Shaping a minibinder to a Streptomyces acyl carrier protein

The target, an acyl carrier protein from an unclassified Streptomyces: MDTPASPQSPRTASPQAPGTSDLITGMLVDKFEVDRAAVTPDALMTDLLVDSLMAVELAVTLKDELKVVVTEDELRELPFAEFASRVDGRRGR

The starting design, a 90-residue minibinder: NNRLRKAIDKIARLLEKILENNDEDFLDKLLEELLELLEELGPSEELEDIKEDVEELYDRYDDGGVIDDESREEIYLMINAALHVLEANQ

Predicted structure:
């Protein structure tokens, strides 16, 4: 009565693709030479993208690689964690 | 100047992507950045003509104009002209 029928391999940790936050961090570090230690949840995107061409390049890269559209206001106003959360919610649409 | 060449090459690549996708997001910003780089190249008659053309295109887009196939060709020609001036000045 009480033996739950568990699937053969209940895995508490499955293999995971990199999350959206990790993908954006990689773009910042690899393409723009942003210091990885500077990419914290509280860091403002505008502080990470010190030059406006970097912000445009990130926006184009996100559209090209993730099919996500972001706005100039988001790149200028949001901290990294909120920005990544918005991108994540738009992926796959 | 290697920095300016890299920056202009990056603008060209980004403009090509935007124009291939019929996506005019950030076009005005890219044109503005191009103007700033042209100012750094210094004075020449050829550069002044290019700057005037870029300013007219920027004003057209900023006023809500639609970028059509002719405007795309103008952008391509302006980028190539700027790169040729940069190469001649190295």

The site centres on the target's helical stretch from Ser52 to Asp64. Its nonpolar residues Leu53, Val56, Ala59 and Val60 are bordered by the charged Glu57, Lys63 and Asp64, with Glu72 and Leu75 nearby. The binder meets this surface with its first two helices and the loop between them.

Every structure here, and every gain, loss or neutral effect, is computed rather than measured. Each round mutates the template, meaning the best design so far, and is judged against it.

1. Asp23→Ile alters the binder's loop, where the aspartate lies against target Lys63 and forms a salt bridge with it. The takeaway is that predicted binding improves. Ile23 packs on Ala59, Val60 and Lys63, and contacts along helix 1 rearrange, with binder Lys10 switching its salt bridge from Glu57 to Asp51. Covering nonpolar surface is probably worth more here than an exposed ion pair. This variant becomes the template.

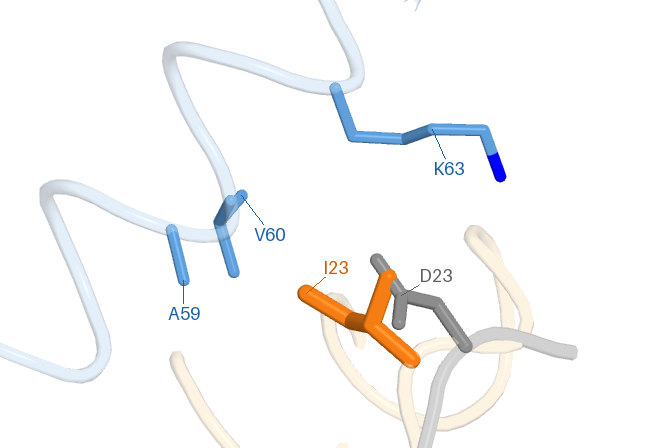
Asp23→Ile beside target Ala59, Val60 and Lys63, with the old side chain gray, the new one orange and target residues blue. Throughout, dashed lines are the polar contacts of just the one model drawn; the description keeps to bonds found in a majority of the models.

2. Lys29→Arg, in helix 2, replaces a lysine that touches target Ser52, Ala55 and Val56 and pairs with Glu72. With arginine in place, predicted binding is stronger than for the template. Arg29 keeps the salt bridge and most of the packing and hydrogen-bonds to the Ser52 backbone, although it nears the like-charged target Arg76 and binder Glu33 loses its own bond to Ser52. The gain may reflect a better overall fit to this patch. Arg29 is carried forward.

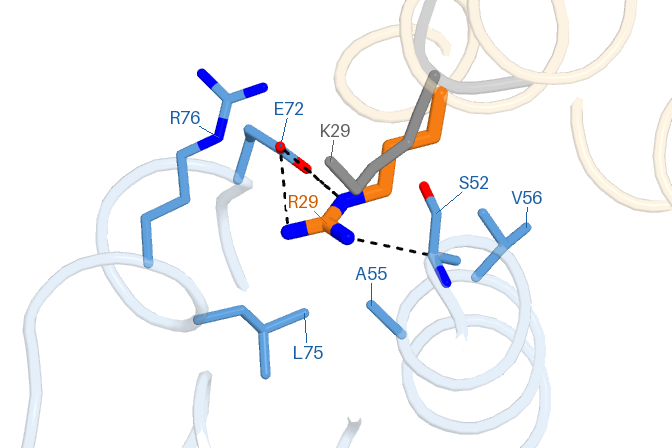
Lys29→Arg among target Ser52, Ala55, Val56, Glu72 and Arg76.

3. Leu14→Val, Ile18→Val and Arg29→Ile come together. In helix 1, Leu14 rests on target Leu53, Val56 and Glu57, and Ile18 on Val56, while Arg29 spans Ser52 to Glu72. Following these mutations, the binder is expected to bind far less tightly, and no reliable complex emerges. Shortening two nonpolar side chains may hollow out the interface, but this round cannot apportion the loss. The template stands.

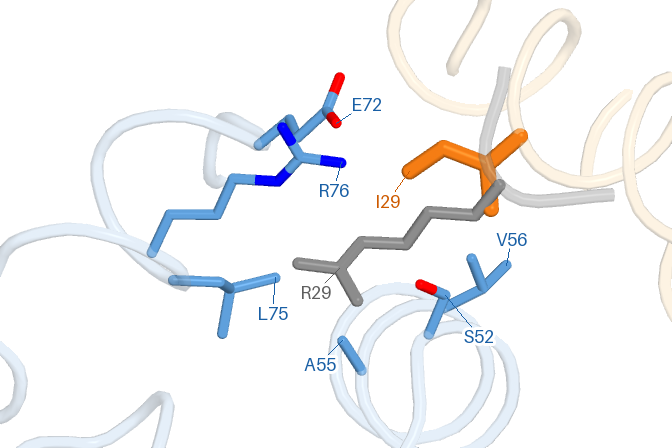
Arg29→Ile with target Ser52, Ala55, Val56 and Glu72.

4. Asp63→Ala changes a binder loop residue that has no lasting contact with the target. The upshot is that computed binding holds steady. The alanine makes no lasting contact either, which likely explains the indifference, and it is not adopted.

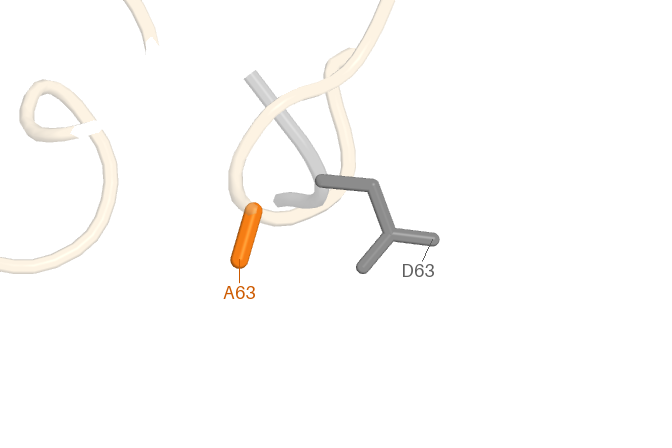
Asp63→Ala, with no target residue close enough to be drawn.

5. Lys17→Arg, in helix 1, replaces a lysine lying on target Val60. With this mutation in place, modelled binding is weaker than for the template. Arg17 still touches Val60 and adds a salt bridge to Asp64, so the contacts do not explain the decline. Lys17 stays.

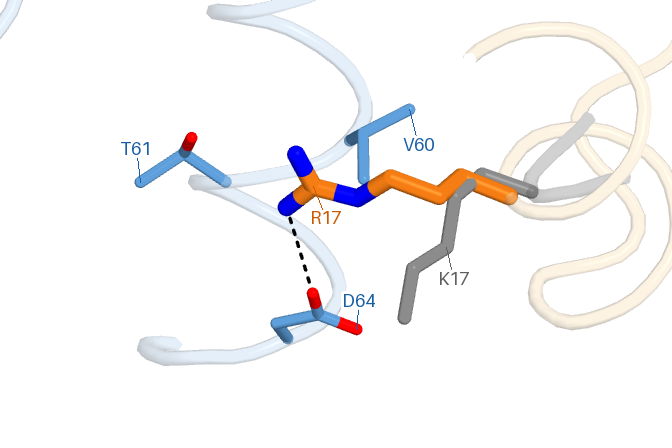
Lys17→Arg near target Val60, Thr61 and Asp64.

6. Lys10→Leu removes a charge from helix 1, where the lysine packs on target Leu53. Following the mutation, the binder is predicted to hold the target less tightly. Leu10 reaches Phe32, Leu53 and Glu57, but the binder shifts: its Ile18 leaves Val56 and its Asn21 leaves Lys63. Those losses may outweigh the new contacts, including those made by binder Ile11 and Glu33. The template is retained.

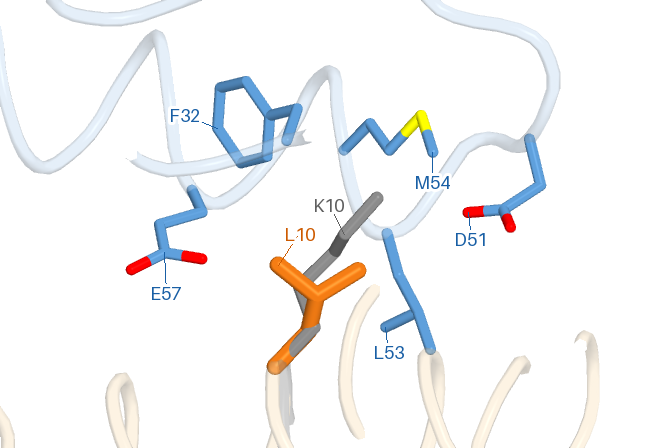
Lys10→Leu with target Phe32, Leu53 and Glu57.

7. Asn21→Leu sits at the end of helix 1, where the asparagine touches target Lys63 and makes a backbone hydrogen bond to it. The result is essentially unchanged predicted binding. Leu21 preserves both interactions, as is plausible for a bond that needs no particular side chain, and also reaches Val60 and Asp64. The added packing brings no clear benefit, and the template is unchanged.

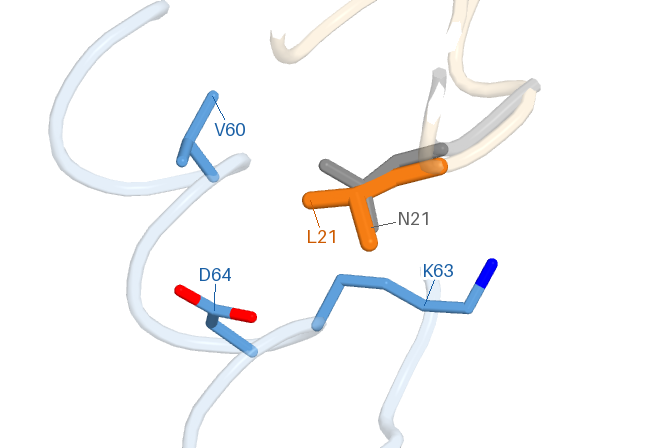
Asn21→Leu against target Val60, Lys63 and Asp64.

8. Ala7→Arg lengthens a residue early in helix 1 that makes no consistent target contact. With arginine in place, computed binding is about the same as for the template. Arg7 finds no stable partner and presumably remains in solvent. The template keeps its alanine.

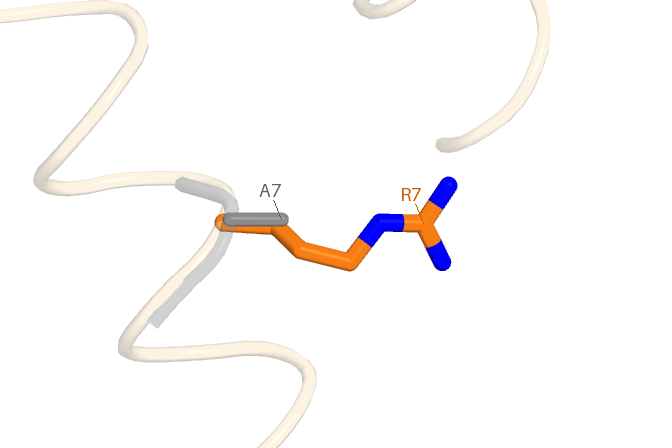
Ala7→Arg, with no target residue in drawing range.

9. Asp25→Glu, Phe26→Ile and Glu32→Asp all fall in helix 2. Asp25 touches target Glu72 and hydrogen-bonds to its backbone, Phe26 nestles among Val56, Ala59, Val70, Thr71, Glu72 and Leu75, and Glu32 only grazes Ser52. Following these mutations, the binder is expected to bind much less tightly, with no dependable placement on the target. Loss of the broad aromatic ring is a likely cause, though it is not tested alone. None of the mutations is kept.

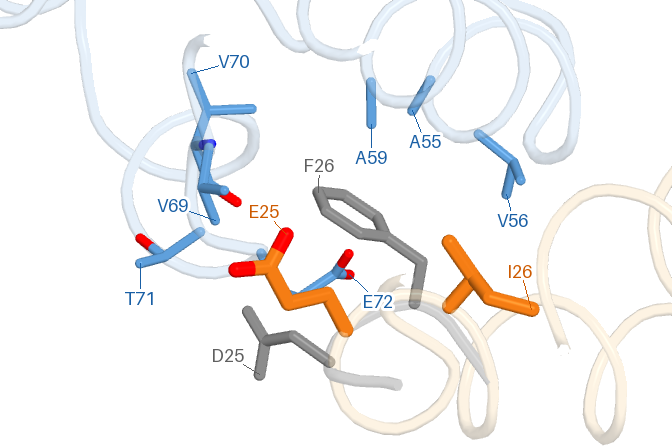
Phe26→Ile and Asp25→Glu overlaid on the template's pose, near target Val56, Ala59, Val70 and Glu72.

10. Arg29→Ile, by itself, replaces the arginine that bonds to the target's Ser52 backbone, packs on Ala55 and Val56 and pairs with Glu72. The takeaway is that predicted binding holds steady. Ile29 packs on Ser52, Val56 and Glu72 with neither polar bond, so nonpolar contact and relief from Arg76 apparently compensate. The loss in round 3 therefore points to the valines, or to the combination. Arg29 stays in the template.

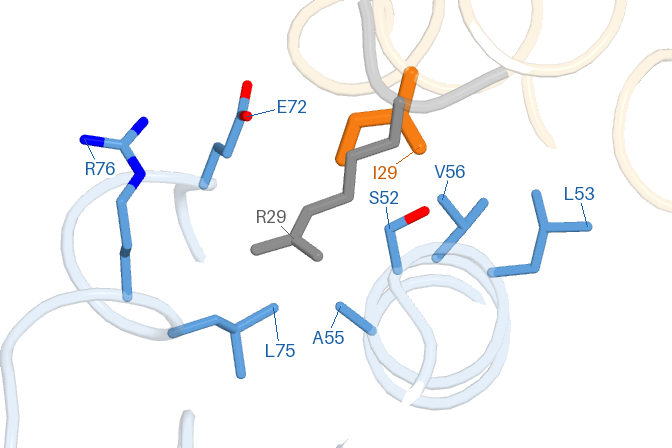
Arg29→Ile amid target Ser52, Val56, Glu72 and Arg76.

11. Arg13→Tyr, Phe26→Asp and Leu30→His span both helices. Arg13 forms a salt bridge with target Glu57, Phe26 occupies the hollow between Val56 and Leu75, and Leu30 brushes Leu53. With all three in place, modelled binding is far weaker than for the template, and the complex cannot be placed with confidence. A carboxylate in a largely nonpolar hollow beside Glu72 should be costly, although the other mutations may contribute. The variant is set aside.

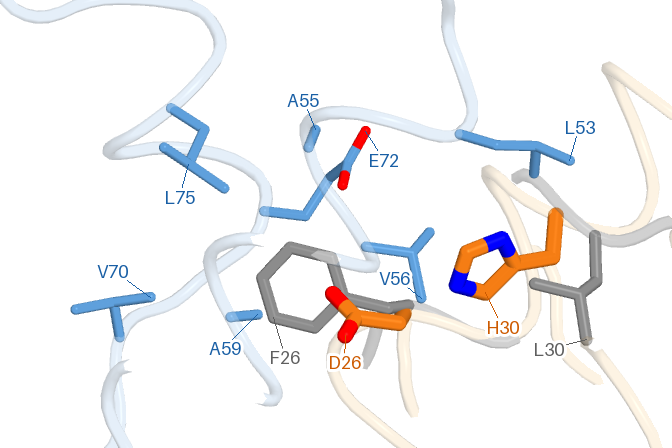
Phe26→Asp and Leu30→His overlaid on the template's pose, near target Leu53, Val56, Glu72 and Leu75.

12. Asp28→Tyr removes a helix 2 carboxylate that lies close to the like-charged target Glu72. Following the mutation, the binder is predicted to bind about as tightly as the template. Tyr28 merely skims Arg76, and binder Asp25 loses its hydrogen bond to the Glu72 backbone, which may cancel any relief from repulsion. Asp28 remains.

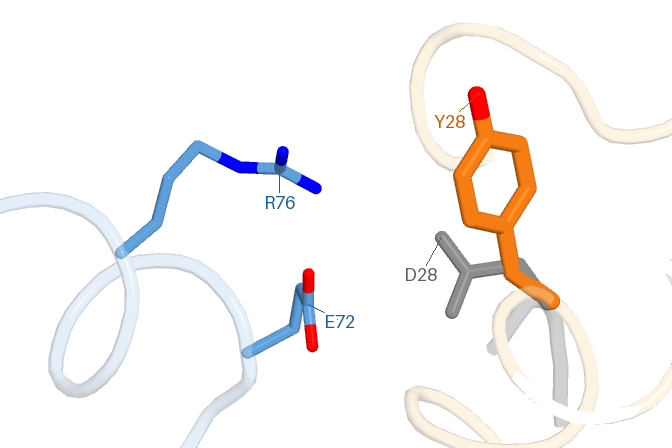
Asp28→Tyr near target Glu72 and Arg76.

13. Leu30→Ile reshapes a helix 2 side chain in light contact with target Leu53. The upshot is that computed binding deteriorates. Ile30 only grazes Leu53 and Val56, so target contacts say little. Branching next to the backbone may suit the helix, or the binder's own packing, less well. Leu30 is retained.

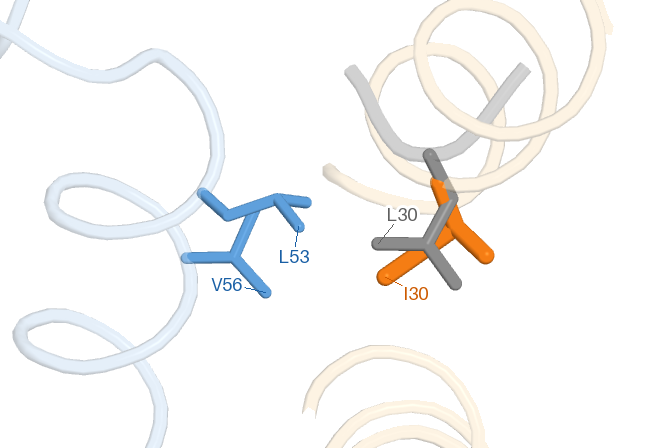
Leu30→Ile beside target Leu53 and Val56.

14. Ala7→Arg, Asn21→Leu and Arg29→Ile are combined. In the template, Ala7 has no target partner, Asn21 meets target Lys63, and Arg29 bonds to Ser52 and Glu72. With these mutations in place, predicted binding is far stronger than for the template. Arg7 now forms a salt bridge with Asp51 and packs on Leu53. Leu21 covers Val60 and Lys63, keeping the backbone bond, and Ile29 lies on Ser52, Val56 and Glu72. Binder Ile18 loses its contact with Val56, and Asp25 comes near the charge of Glu72. Each mutation is neutral alone, so the gain appears cooperative, perhaps because they secure different edges of the site at once. This variant becomes the template.

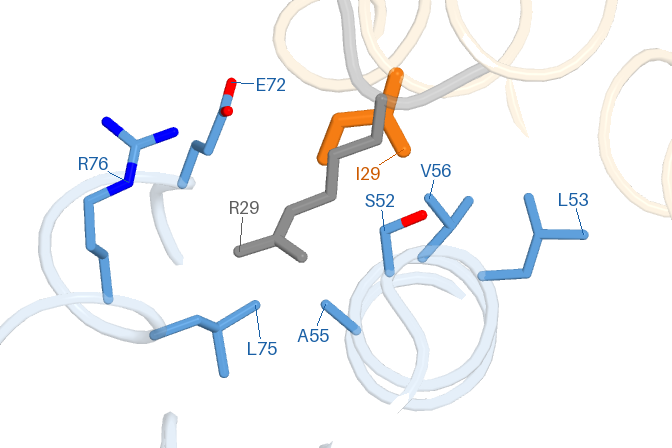
Arg29→Ile with target Ser52, Leu53, Val56 and Glu72.

15. Arg13→Tyr, now alone, replaces the helix 1 arginine paired with target Glu57. Following the mutation, the binder is expected to bind about as tightly as the template. Tyr13 makes no lasting contact, but binder Lys10 takes over the salt bridge, which probably cushions the loss. Arg13 is kept.

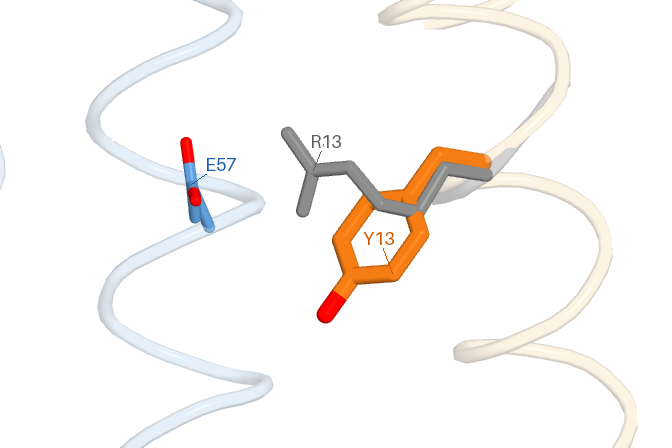
Arg13→Tyr near target Glu57.

16. Lys10→Leu returns on the current template, where the lysine again rests on target Leu53. This time, predicted binding holds steady. Leu10 simply inherits that contact, and binder Ile18 regains Val56. The shift seen in round 6 does not recur, possibly because the intervening mutations hold the binder in position. Lys10 stays.

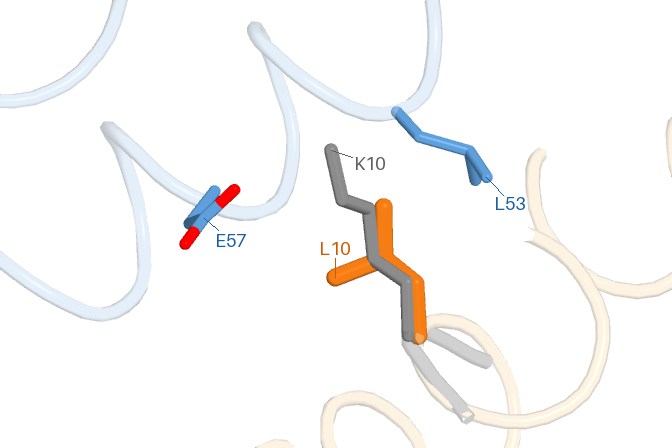
Lys10→Leu beside target Leu53 and Glu57.

17. Leu30→Val shortens a helix 2 residue that now packs on target Val56. With valine in place, modelled binding is weaker than for the template. Val30 still touches Val56, as does binder Ile18, but Arg7 slips off Leu53 and Leu21 off Val60. Like isoleucine, valine branches next to the backbone, suggesting that leucine's shape helps seat the helices. The template is unchanged.

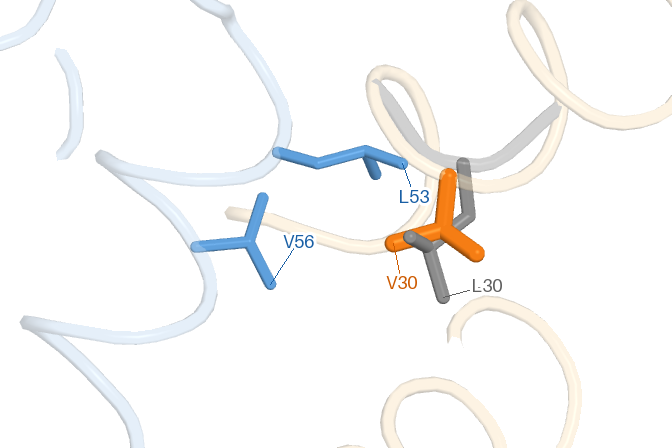
Leu30→Val beside target Leu53 and Val56.

18. Lys17→Arg and Ile18→Val in helix 1 accompany Glu45→Pro in helix 3. Lys17 lies on target Val60 and pairs with Asp64, Ile18 skims Val56 and Val60, and Glu45 has no lasting target contact. Following these mutations, the binder is predicted to bind less tightly. Contacts at all three positions are unchanged, but binder Arg13 loses its salt bridge to Glu57. The decline echoes that of Lys17→Arg in round 5, though the valine or proline may share the cost. The template stands.

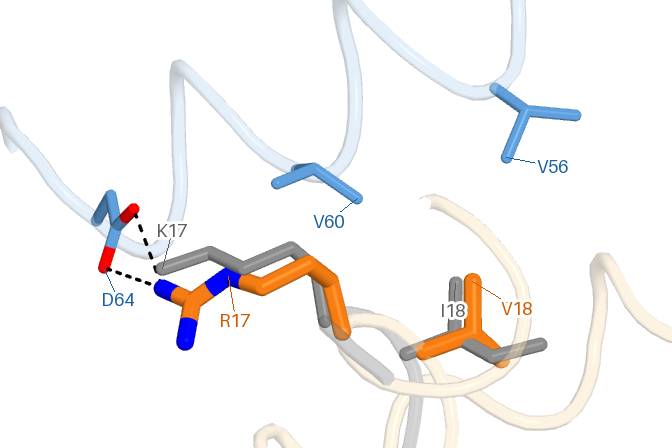
Lys17→Arg and Ile18→Val near target Val56, Val60 and Asp64.

The best design overall comes from round 14 and carries Ala7→Arg, Asn21→Leu, Asp23→Ile and Lys29→Ile relative to the start. Its interface is modelled with confidence, and its predicted binding is far stronger than the starting design's.

Its sequence: NNRLRKRIDKIARLLEKILELNIEDFLDILLEELLELLEELGPSEELEDIKEDVEELYDRYDDGGVIDDESREEIYLMINAALHVLEANQ

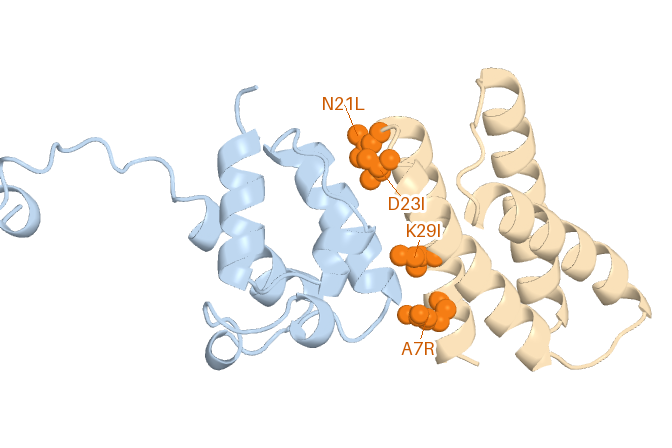
The whole final complex, with the target pale blue, the binder pale orange and the side chains that differ from the start as orange spheres.

The predictions favor a binder that covers the target's Leu53, Val56, Ala59 and Val60 with well-fitted nonpolar side chains. Binder Leu14 and Phe26 appear to carry the centre, though they are only ever changed alongside other residues. Position 23 does better with isoleucine than aspartate, and position 30 with leucine than isoleucine or valine. Around the rim, positive side chains meet the target's carboxylates: Arg7 with Asp51, Lys17 with Asp64, and the more replaceable Arg13 with Glu57. Arg7, Leu21 and Ile29 are favored as a set, since none helps alone.

The predictions argue against combinations that shrink the central side chains or put a charge at position 26, and against arginine at 17 or branching next to the backbone at 30. An extra contact or salt bridge does not by itself promise better predicted binding, and a mutation's worth can depend on the rest of the interface.